The target was a bacterial DUF1579 domain-containing protein.

Target sequence: MRKILTGIILIFSITTLVAQDATCTCCTEAHSEFDFWIGNWDVTLPNGAKAGENTITKEQGGCVIKESWTSANGNFTGTSYNFYDTNTKQWEQLWLDVAGTILKLKGERIDNQMILRSDPAVQEDGTIRVQQISYTLNEDGSIRQLWEVLQDEVAVSVLFDGMYKKKI

Starting minibinder sequence: GKKKVKITATAKVKEKDPEENGVLREFTMTEPMEADDEKIEKEKEKIRKEAEKMAKRYAGDDDKVEIEVKIEVEEID

The predicted pose of the binder on its target:
Amino acid sequence: MRKILTGIILIFSITTLVAQDATCTCCTEAHSEFDFWIGNWDVTLPNGAKAGENTITKEQGGCVIKESWTSANGNFTGTSYNFYDTNTKQWEQLWLDVAGTILKLKGERIDNQMILRSDPAVQEDGTIRVQQISYTLNEDGSIRQLWEVLQDEVAVSVLFDGMYKKKI
Amino acid sequence: GKKKVKITATAKVKEKDPEENGVLREFTMTEPMEADDEKIEKEKEKIRKEAEKMAKRYAGDDDKVEIEVKIEVEEID
Repeated sequence: MRKILTGIILIFSITTLVAQDATCTCCTEAHSEFDFWIGNWDVTLPNGAKAGENTITKEQGGCVIKESWTSANGNFTGTSYNFYDTNTKQWEQLWLDVAGTILKLKGERIDNQMILRSDPAVQEDGTIRVQQISYTLNEDGSIRQLWEVLQDEVAVSVLFDGMYKKKI
Repeated sequence: GKKKVKITATAKVKEKDPEENGVLREFTMTEPMEADDEKIEKEKEKIRKEAEKMAKRYAGDDDKVEIEVKIEVEEID
């Protein structure tokens, strides 16, 4: 007489779900080159007058740095989107504001500066002008933003000169 | 005769209320040139208008601001 006892053994396999680290497409060293600009900033003109406030945030998983500018009296505002193009290995900025300005810049980080330039523009007299914005990181963490029009590498206009200090 | 000059136009967008800080934005344009007096005067008016145009674009329809434009001419070596 054989008695076969059939027990059902429920084996709960504890599958250790190894949480796979999400690949961070925009976490490379190149994508961090403009991170010094992230923050909430008070911005002053060279004479010490308040020009406005700038809020700079890193978004889209690190793929975008967004600027939200507000003038000191609140009536002029603008937004920019900044990103590193892995195909061209350049930074780009798209600036859009309430006056309808569209400014498109590209360039690169050089030492303590992010330097961005527009495409060349041919003037009526045949001269060629380029807009340039440079963001210079100082040792104390402040930033100078200098927006110029260049002709043959010589500044012929200053469109904005601002000193950024972190908001208290 | 011709002389070497640097023409500078400075346009400021300023708050009208004297109780405020006053200056919201400043635009500076500089034109070095070697020219006679007639051409210098024409260029002064041209860059004054360009600087004013930039300031007006910044100011938009804001009736609480005004635009101030200043021209300076400096002879250079």

All structures and outcomes described here came from prediction, and none was measured.

The first mutant, p.Phe27Arg + p.Thr30Val, was far inferior to the starting design by the score. In the binder's second strand, Phe27 had rested against target Leu159, while Thr30 had shared a backbone hydrogen bond with target Val156. The mutant could not be placed reliably on the target. A charge beside a nonpolar leucine was a plausible cause, although the two mutations were not separated.

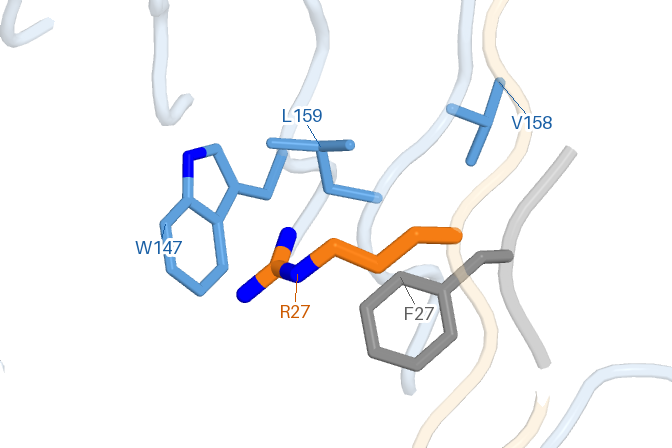
Binder p.Phe27Arg is shown with the old side chain gray, the new one orange, and target Trp147, Val158 and Leu159 blue. Each close-up shows one of several predicted models, with close polar atoms joined by dashes; the text goes by what most predictions agree on, which may be fewer bonds.

With p.Leu24Thr + p.Thr28Val, the design was again far inferior by the score, leaving the start as the running best. On the same strand, binder Leu24 had lain against target Ala72 and Asn73, and binder Thr28 had paired its backbone with target Val158. No dependable binding mode emerged. Since valine retains the backbone groups needed for pairing, the shorter reach of threonine at position 24 was one possible explanation.

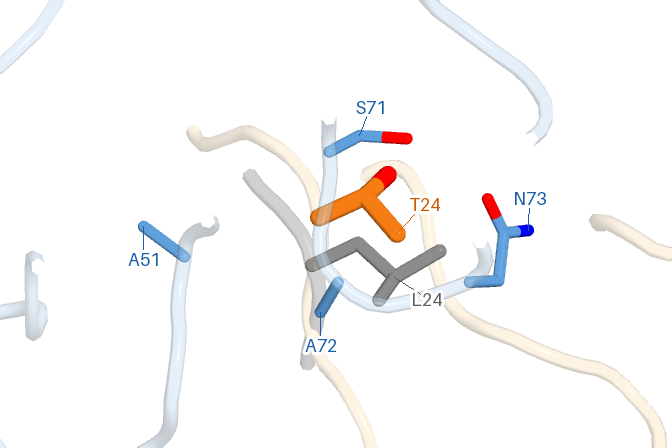
Binder p.Leu24Thr appears beside target Ala51, Ser71, Ala72 and Asn73.

The combination p.Glu15Leu + p.Tyr58Lys + p.Asp62Glu proved far inferior by the score. Binder Glu15, in the first strand, had only grazed target Asn73. The binder's helical Tyr58, however, had packed against target Phe76, and its loop residue Asp62 had hydrogen-bonded to target Asn73 and Asn75. The mutant's placement was uncertain, perhaps because it had lost an aromatic contact or because the longer acid no longer suited the asparagines.

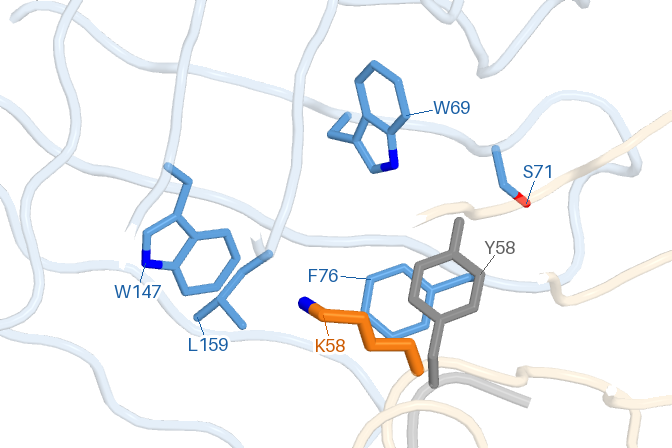
Binder p.Tyr58Lys is overlaid on the earlier pose, near target Trp69, Phe76 and Trp147.

By the score, p.Arg25Gln + p.Val65Ala was inferior to the starting design. In the binder's second strand, Gln25 kept arginine's packing against target Phe160 but lost its hydrogen bond to the backbone of target Leu159. Binder Ala65, in the third strand, gave up a faint contact with target Asn73. Elsewhere, binder Met29 and Tyr58 gained contacts with target Leu159, while packing on target Leu45 and Ala72 disappeared. The lost hydrogen bond may have contributed.

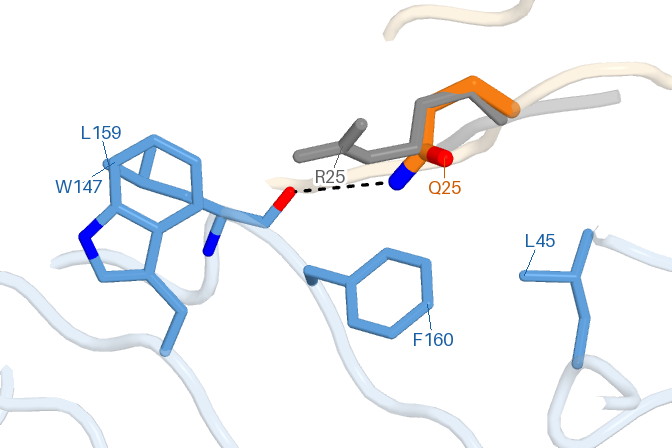
Target Leu45, Trp147, Leu159 and Phe160 surround binder p.Arg25Gln.

The mutant p.Arg25His + p.Met54Phe was superior by the score and became the running best. Binder His25 preserved both of arginine's roles, bonding to the backbone of target Leu159 and packing against target Phe160. In the binder's helix, Met54 had touched target Leu159, whereas Phe54 also reached target Trp147. The ring probably covered this hydrophobic patch more fully, though either mutation could have supplied the gain. Binder Asp62 meanwhile lost its packing against target Asn75.

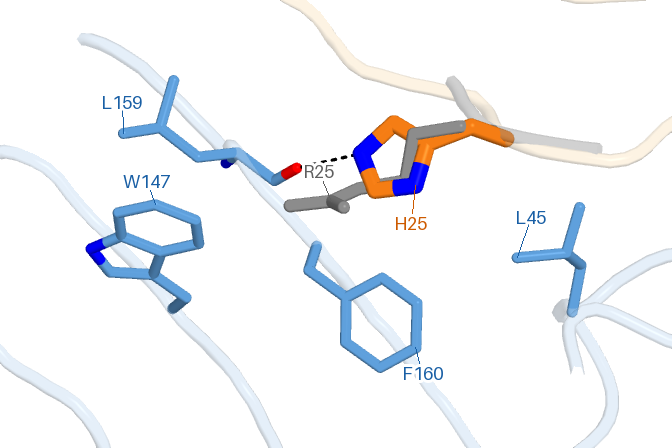
Binder p.Arg25His is drawn with target Leu45, Trp147, Leu159 and Phe160.

Adding p.Thr28Ser + p.Met29Leu gave a design superior by the score, and both mutations were carried forward. Binder Ser28 maintained the backbone pairing with target Val158. Its strand neighbour Met29 had packed against target Ser157, while Leu29 only brushed that residue and target Val156 and Leu159. Binder Thr30 gained a backbone hydrogen bond to target Ser157, suggesting that the more compact side chains let the strands settle together.

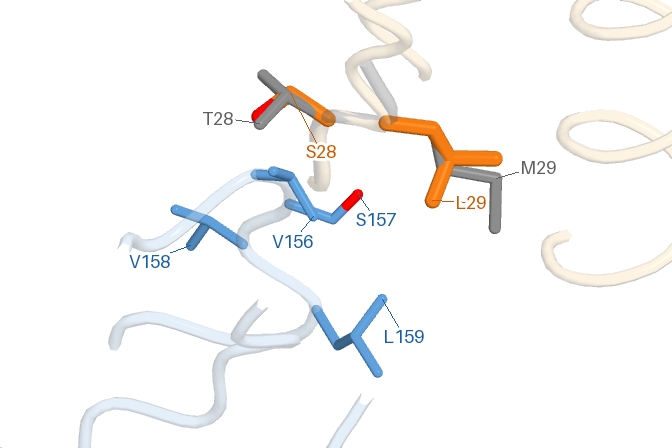
Binder p.Thr28Ser + p.Met29Leu is shown along target Val156, Ser157, Val158 and Leu159.

Next, p.Val23Glu + p.Leu24Met was roughly level with the running best by the score and was not kept. Binder Val23, in a loop, had contacted target Leu45 and Ala49. Glu23 retained the leucine contact and formed a hydrogen bond to target Asn47 and a backbone pairing with target Lys50. Binder Met24 extended leucine's contact with target Asn73 to Ser71 and Ala72. These added contacts did not explain the unchanged result.

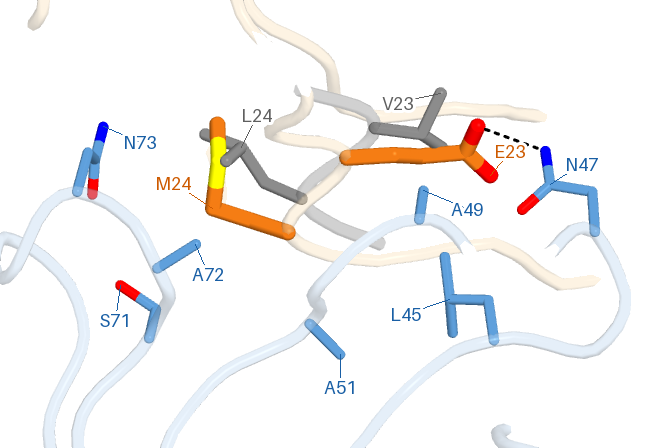
Binder p.Val23Glu + p.Leu24Met appears with target Leu45, Asn47, Ala49, Ser71, Ala72 and Asn73.

The pair p.Thr30Asp + p.Glu31Val was far inferior by the score. Binder Asp30 kept the backbone bonds to target Val156 and Ser157, but exchanged threonine's additional hydrogen bond to that valine for packing. Next along the strand, binder Glu31 had formed a salt bridge with target Arg129, which Val31 scarcely reached. Valine cannot balance an arginine's charge, so the lost bridge was a likely cost, possibly alongside the lost hydrogen bond.

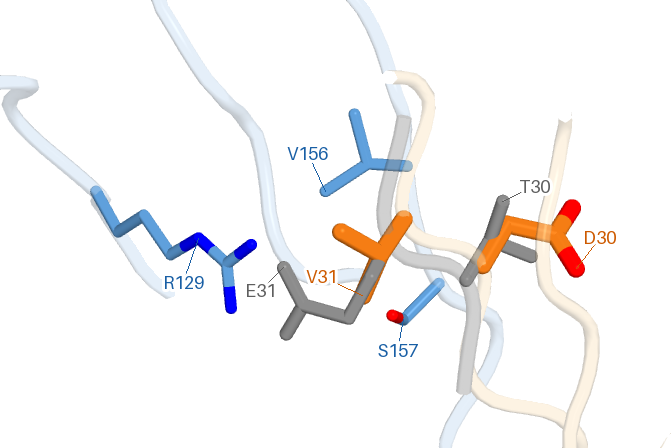
Target Arg129, Val156 and Ser157 are drawn around binder p.Thr30Asp + p.Glu31Val.

Introducing p.Thr30Arg + p.Phe54Met left the design inferior by the score. Like aspartate, binder Arg30 kept the backbone bonds and packed against target Val156 without threonine's extra hydrogen bond. Restoring methionine at binder position 54 removed the contact with target Trp147 and left only a light touch on target Leu159. This was consistent with useful roles for both the threonine hydroxyl and the phenylalanine ring, without distinguishing between them.

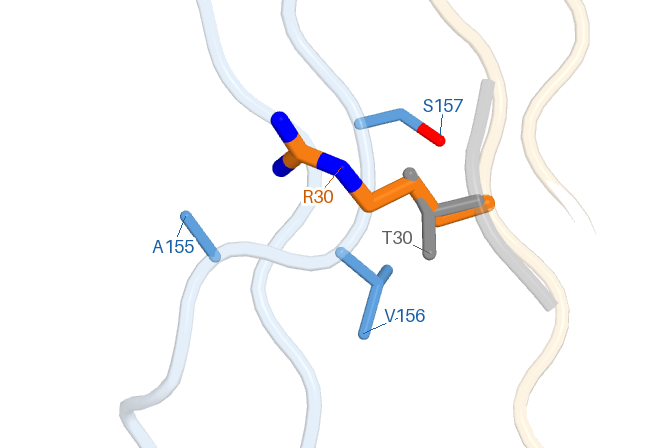
Binder p.Thr30Arg is shown beside target Ala155, Val156 and Ser157.

The triple mutant p.Leu24Met + p.Glu26Gln + p.Phe27Ala was superior by the score and took over as the running best. Binder Met24 spread across target Ser71, Ala72 and Asn73, where leucine had reached only the asparagine. Binder Gln26 remained peripheral, and Ala27 still packed against target Leu159, so that contact needed no ring. Binder Asp62 also gained a hydrogen bond to target Asn73. Methionine's flexible reach may have helped, but it had brought no net gain alongside p.Val23Glu, and removing charge or bulk could also have mattered.

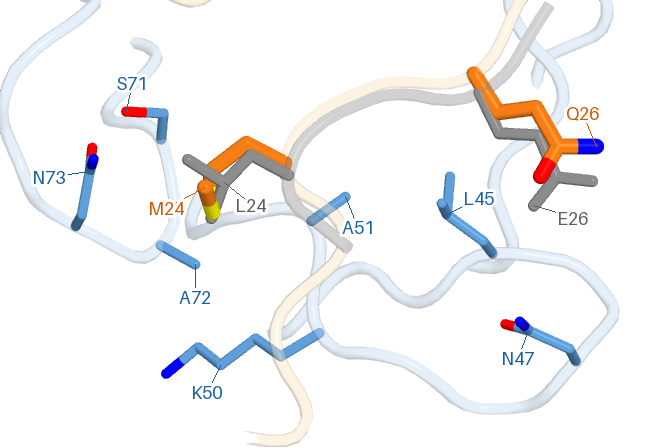
Binder p.Leu24Met + p.Glu26Gln is drawn with target Leu45, Asn47, Ser71, Ala72 and Asn73.

Against this new running best, p.Gln26Met + p.Asp62Gln was far inferior by the score. Binder Gln26 had merely skimmed target Leu45, Leu159 and Phe160, whereas binder Asp62 had hydrogen-bonded to target Asn73 and Asn75. The prediction yielded no trustworthy arrangement of the complex. A longer, neutral amide may have been a poor substitute for a short carboxylate beside these asparagines.

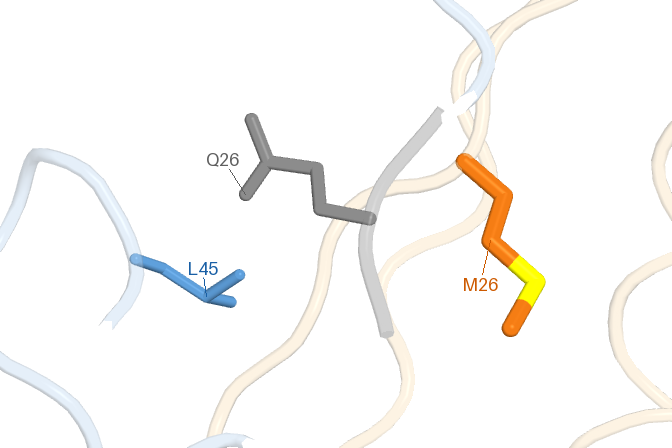
Binder p.Gln26Met is superimposed on the earlier pose beside target Leu45.

For p.Met24Tyr + p.His25Pro, the result was far inferior by the score. Binder Met24 had covered target Ser71 through Asn73, and binder His25 had engaged target Leu159 and Phe160, but the mutant had no well-defined position. Proline lacks a backbone amide hydrogen, tends to disrupt strands and cannot reproduce histidine's side-chain hydrogen bond. It was thus a reasonable suspect, although the bulky tyrosine might also have fitted poorly.

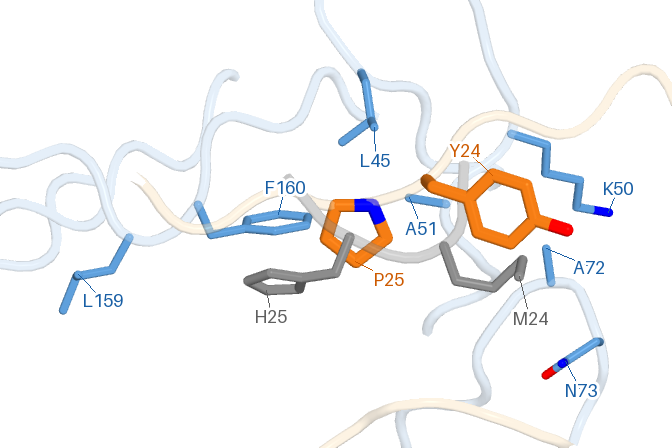
Binder p.Met24Tyr + p.His25Pro is laid over the earlier pose near target Ala72, Asn73, Leu159 and Phe160.

The mutations p.Val23Phe + p.His25Trp together were far inferior by the score. Binder Phe23 retained valine's contacts with target Leu45 and Ala49. Binder Trp25 preserved histidine's interactions and also reached target Trp69 and Trp147, while binder Arg57 gained a hydrogen bond to target Thr101. The contacts did not account for the decline, a reminder that touching more of the target need not improve a design.

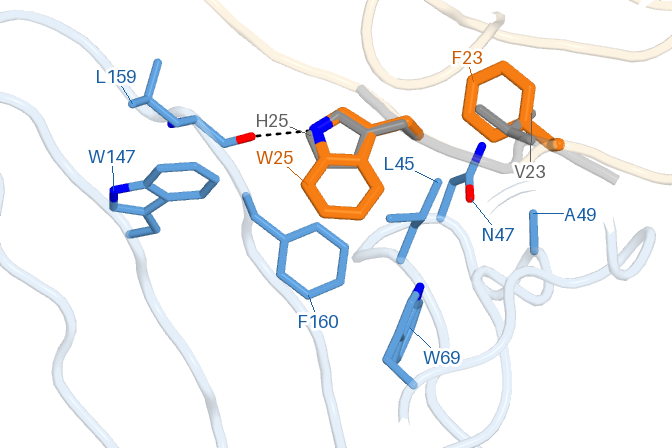
Binder p.Val23Phe + p.His25Trp appears among target Leu45, Ala49, Trp69, Trp147 and Phe160.

By the score, p.His25Phe + p.Phe54Arg was also far inferior. Binder Phe25, with no polar side-chain atom, lost the hydrogen bond to target Leu159, and the packing against target Phe160 went too. Binder Arg54 still met target Leu159 but no longer Trp147. Binder Leu29, Thr30 and Arg57 gained packing, while Val23 lost contact with target Ala49. Both the missing hydrogen bond and a charge on the hydrophobic patch were plausible liabilities.

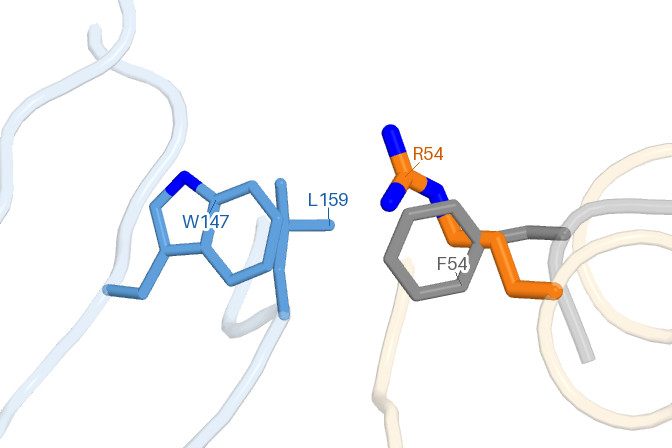
Binder p.Phe54Arg is shown with target Trp147 and Leu159.

A design carrying p.Gln26Phe + p.Asp62Glu came out far inferior by the score and could not be positioned with confidence. Binder Gln26 had made only marginal contacts, so suspicion fell on the hydrogen bonds from binder Asp62 to target Asn73 and Asn75. Glutamate preserves the charge but adds a methylene group, suggesting that reach mattered. An effect of the new ring at position 26 could not be excluded.

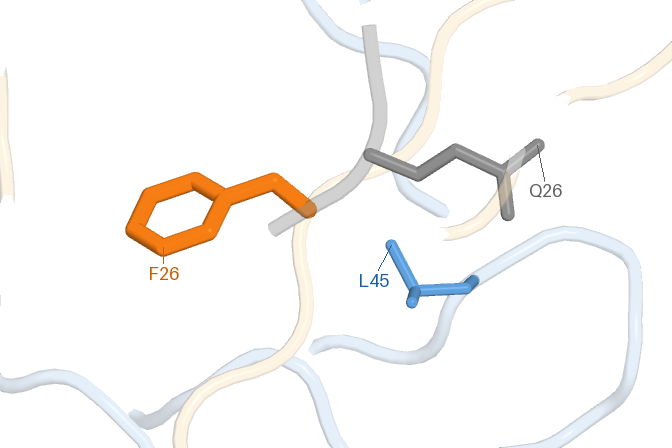
Target Leu45 is drawn next to binder p.Gln26Phe.

Combining p.Glu15Ser + p.His25Trp + p.Ala27Phe made the design far inferior by the score. Binder Ser15 lost a glancing contact with target Asn73. Binder Trp25 kept histidine's interactions with target Leu159 and Phe160, and binder Phe27 met that leucine as alanine had. Elsewhere, binder Val23 lost contact with target Ala49. These modest changes explained little, though both mutants containing Trp25 had now fared badly, hinting that it was too bulky.

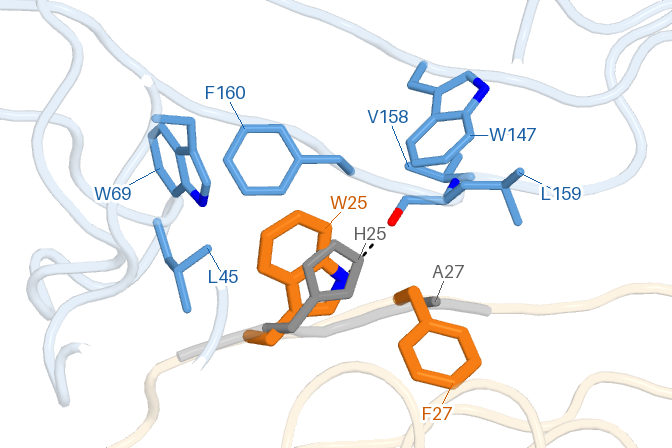
Binder p.His25Trp + p.Ala27Phe appears near target Trp69, Trp147, Leu159 and Phe160.

The mutant p.Glu31Gln + p.Asp62His was far inferior to the running best by the score. It replaced two binder acids: Glu31, which had paired with target Arg129, and Asp62, which had bonded to target Asn73 and Asn75. No convincing complex was predicted. Glutamine and histidine can form hydrogen bonds but carry no negative charge, so polarity alone appeared insufficient at one or both sites.

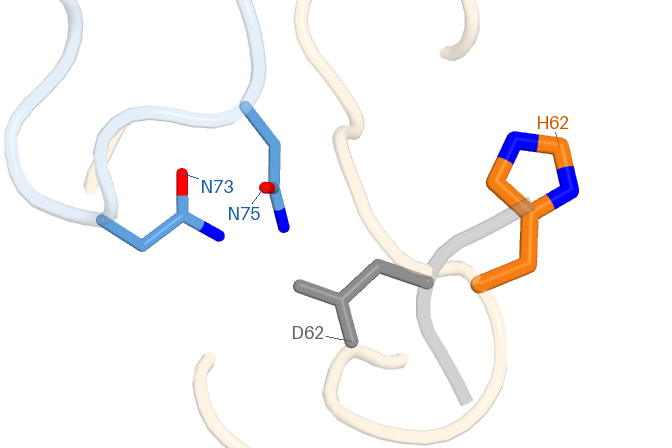
Binder p.Asp62His is overlaid on the earlier pose beside target Asn73 and Asn75.

With p.Val23Glu + p.Glu31Ser, the design was far inferior by the score. Binder Val23 had rested on target Leu45 and Ala49, and binder Glu31 had bridged to target Arg129, but the mutant's binding mode was unresolved. Because Glu23 had been tolerated in an earlier background, loss of the salt bridge was the likelier cause.

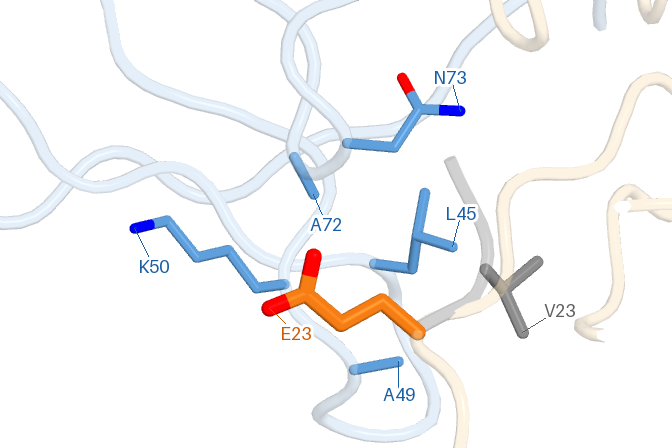
Binder p.Val23Glu is drawn with target Leu45, Ala49 and Lys50.

The overall best design carried p.Leu24Met + p.Arg25His + p.Glu26Gln + p.Phe27Ala + p.Thr28Ser + p.Met29Leu + p.Met54Phe. It was far superior to the start by the score, and its interface was predicted with confidence.

Final sequence: GKKKVKITATAKVKEKDPEENGVMHQASLTEPMEADDEKIEKEKEKIRKEAEKFAKRYAGDDDKVEIEVKIEVEEID

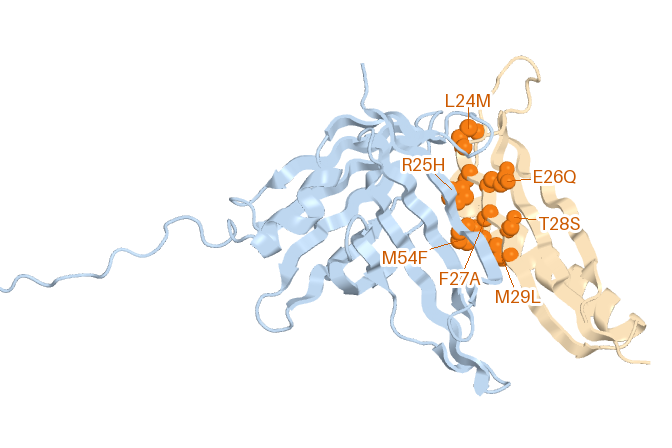
The whole final complex is shown with the target pale blue, the binder pale orange, and side chains that differ from the start as orange spheres.

The predictions favored a binder strand hydrogen-bonded along target Val156 to Val158, with small hydroxyl-bearing residues, Ser28 and Thr30, at the pairing positions. Nearby, they favored binder His25, a compact polar ring that bonded to the backbone of target Leu159 and packed against Phe160. The preferred nonpolar contacts placed binder Phe54 on target Trp147 and Leu159, a small binder Ala27 on that same leucine, and a flexible binder Met24 across target Ser71 to Asn73. Binder Val23, Arg57 and Tyr58 supplied further packing, against target Leu45, Ala99 and Phe76 respectively. Two binder acids completed the interface: Glu31 opposite target Arg129, and Asp62 opposite target Asn73 and Asn75.

The predictions disfavored every mutant that replaced either acid or Thr30, as well as those placing arginine at binder position 27 or 54, lysine at 58, or glutamine, proline, phenylalanine or tryptophan at 25. Because mutations always came in combination, each preference at a single position remained an inference.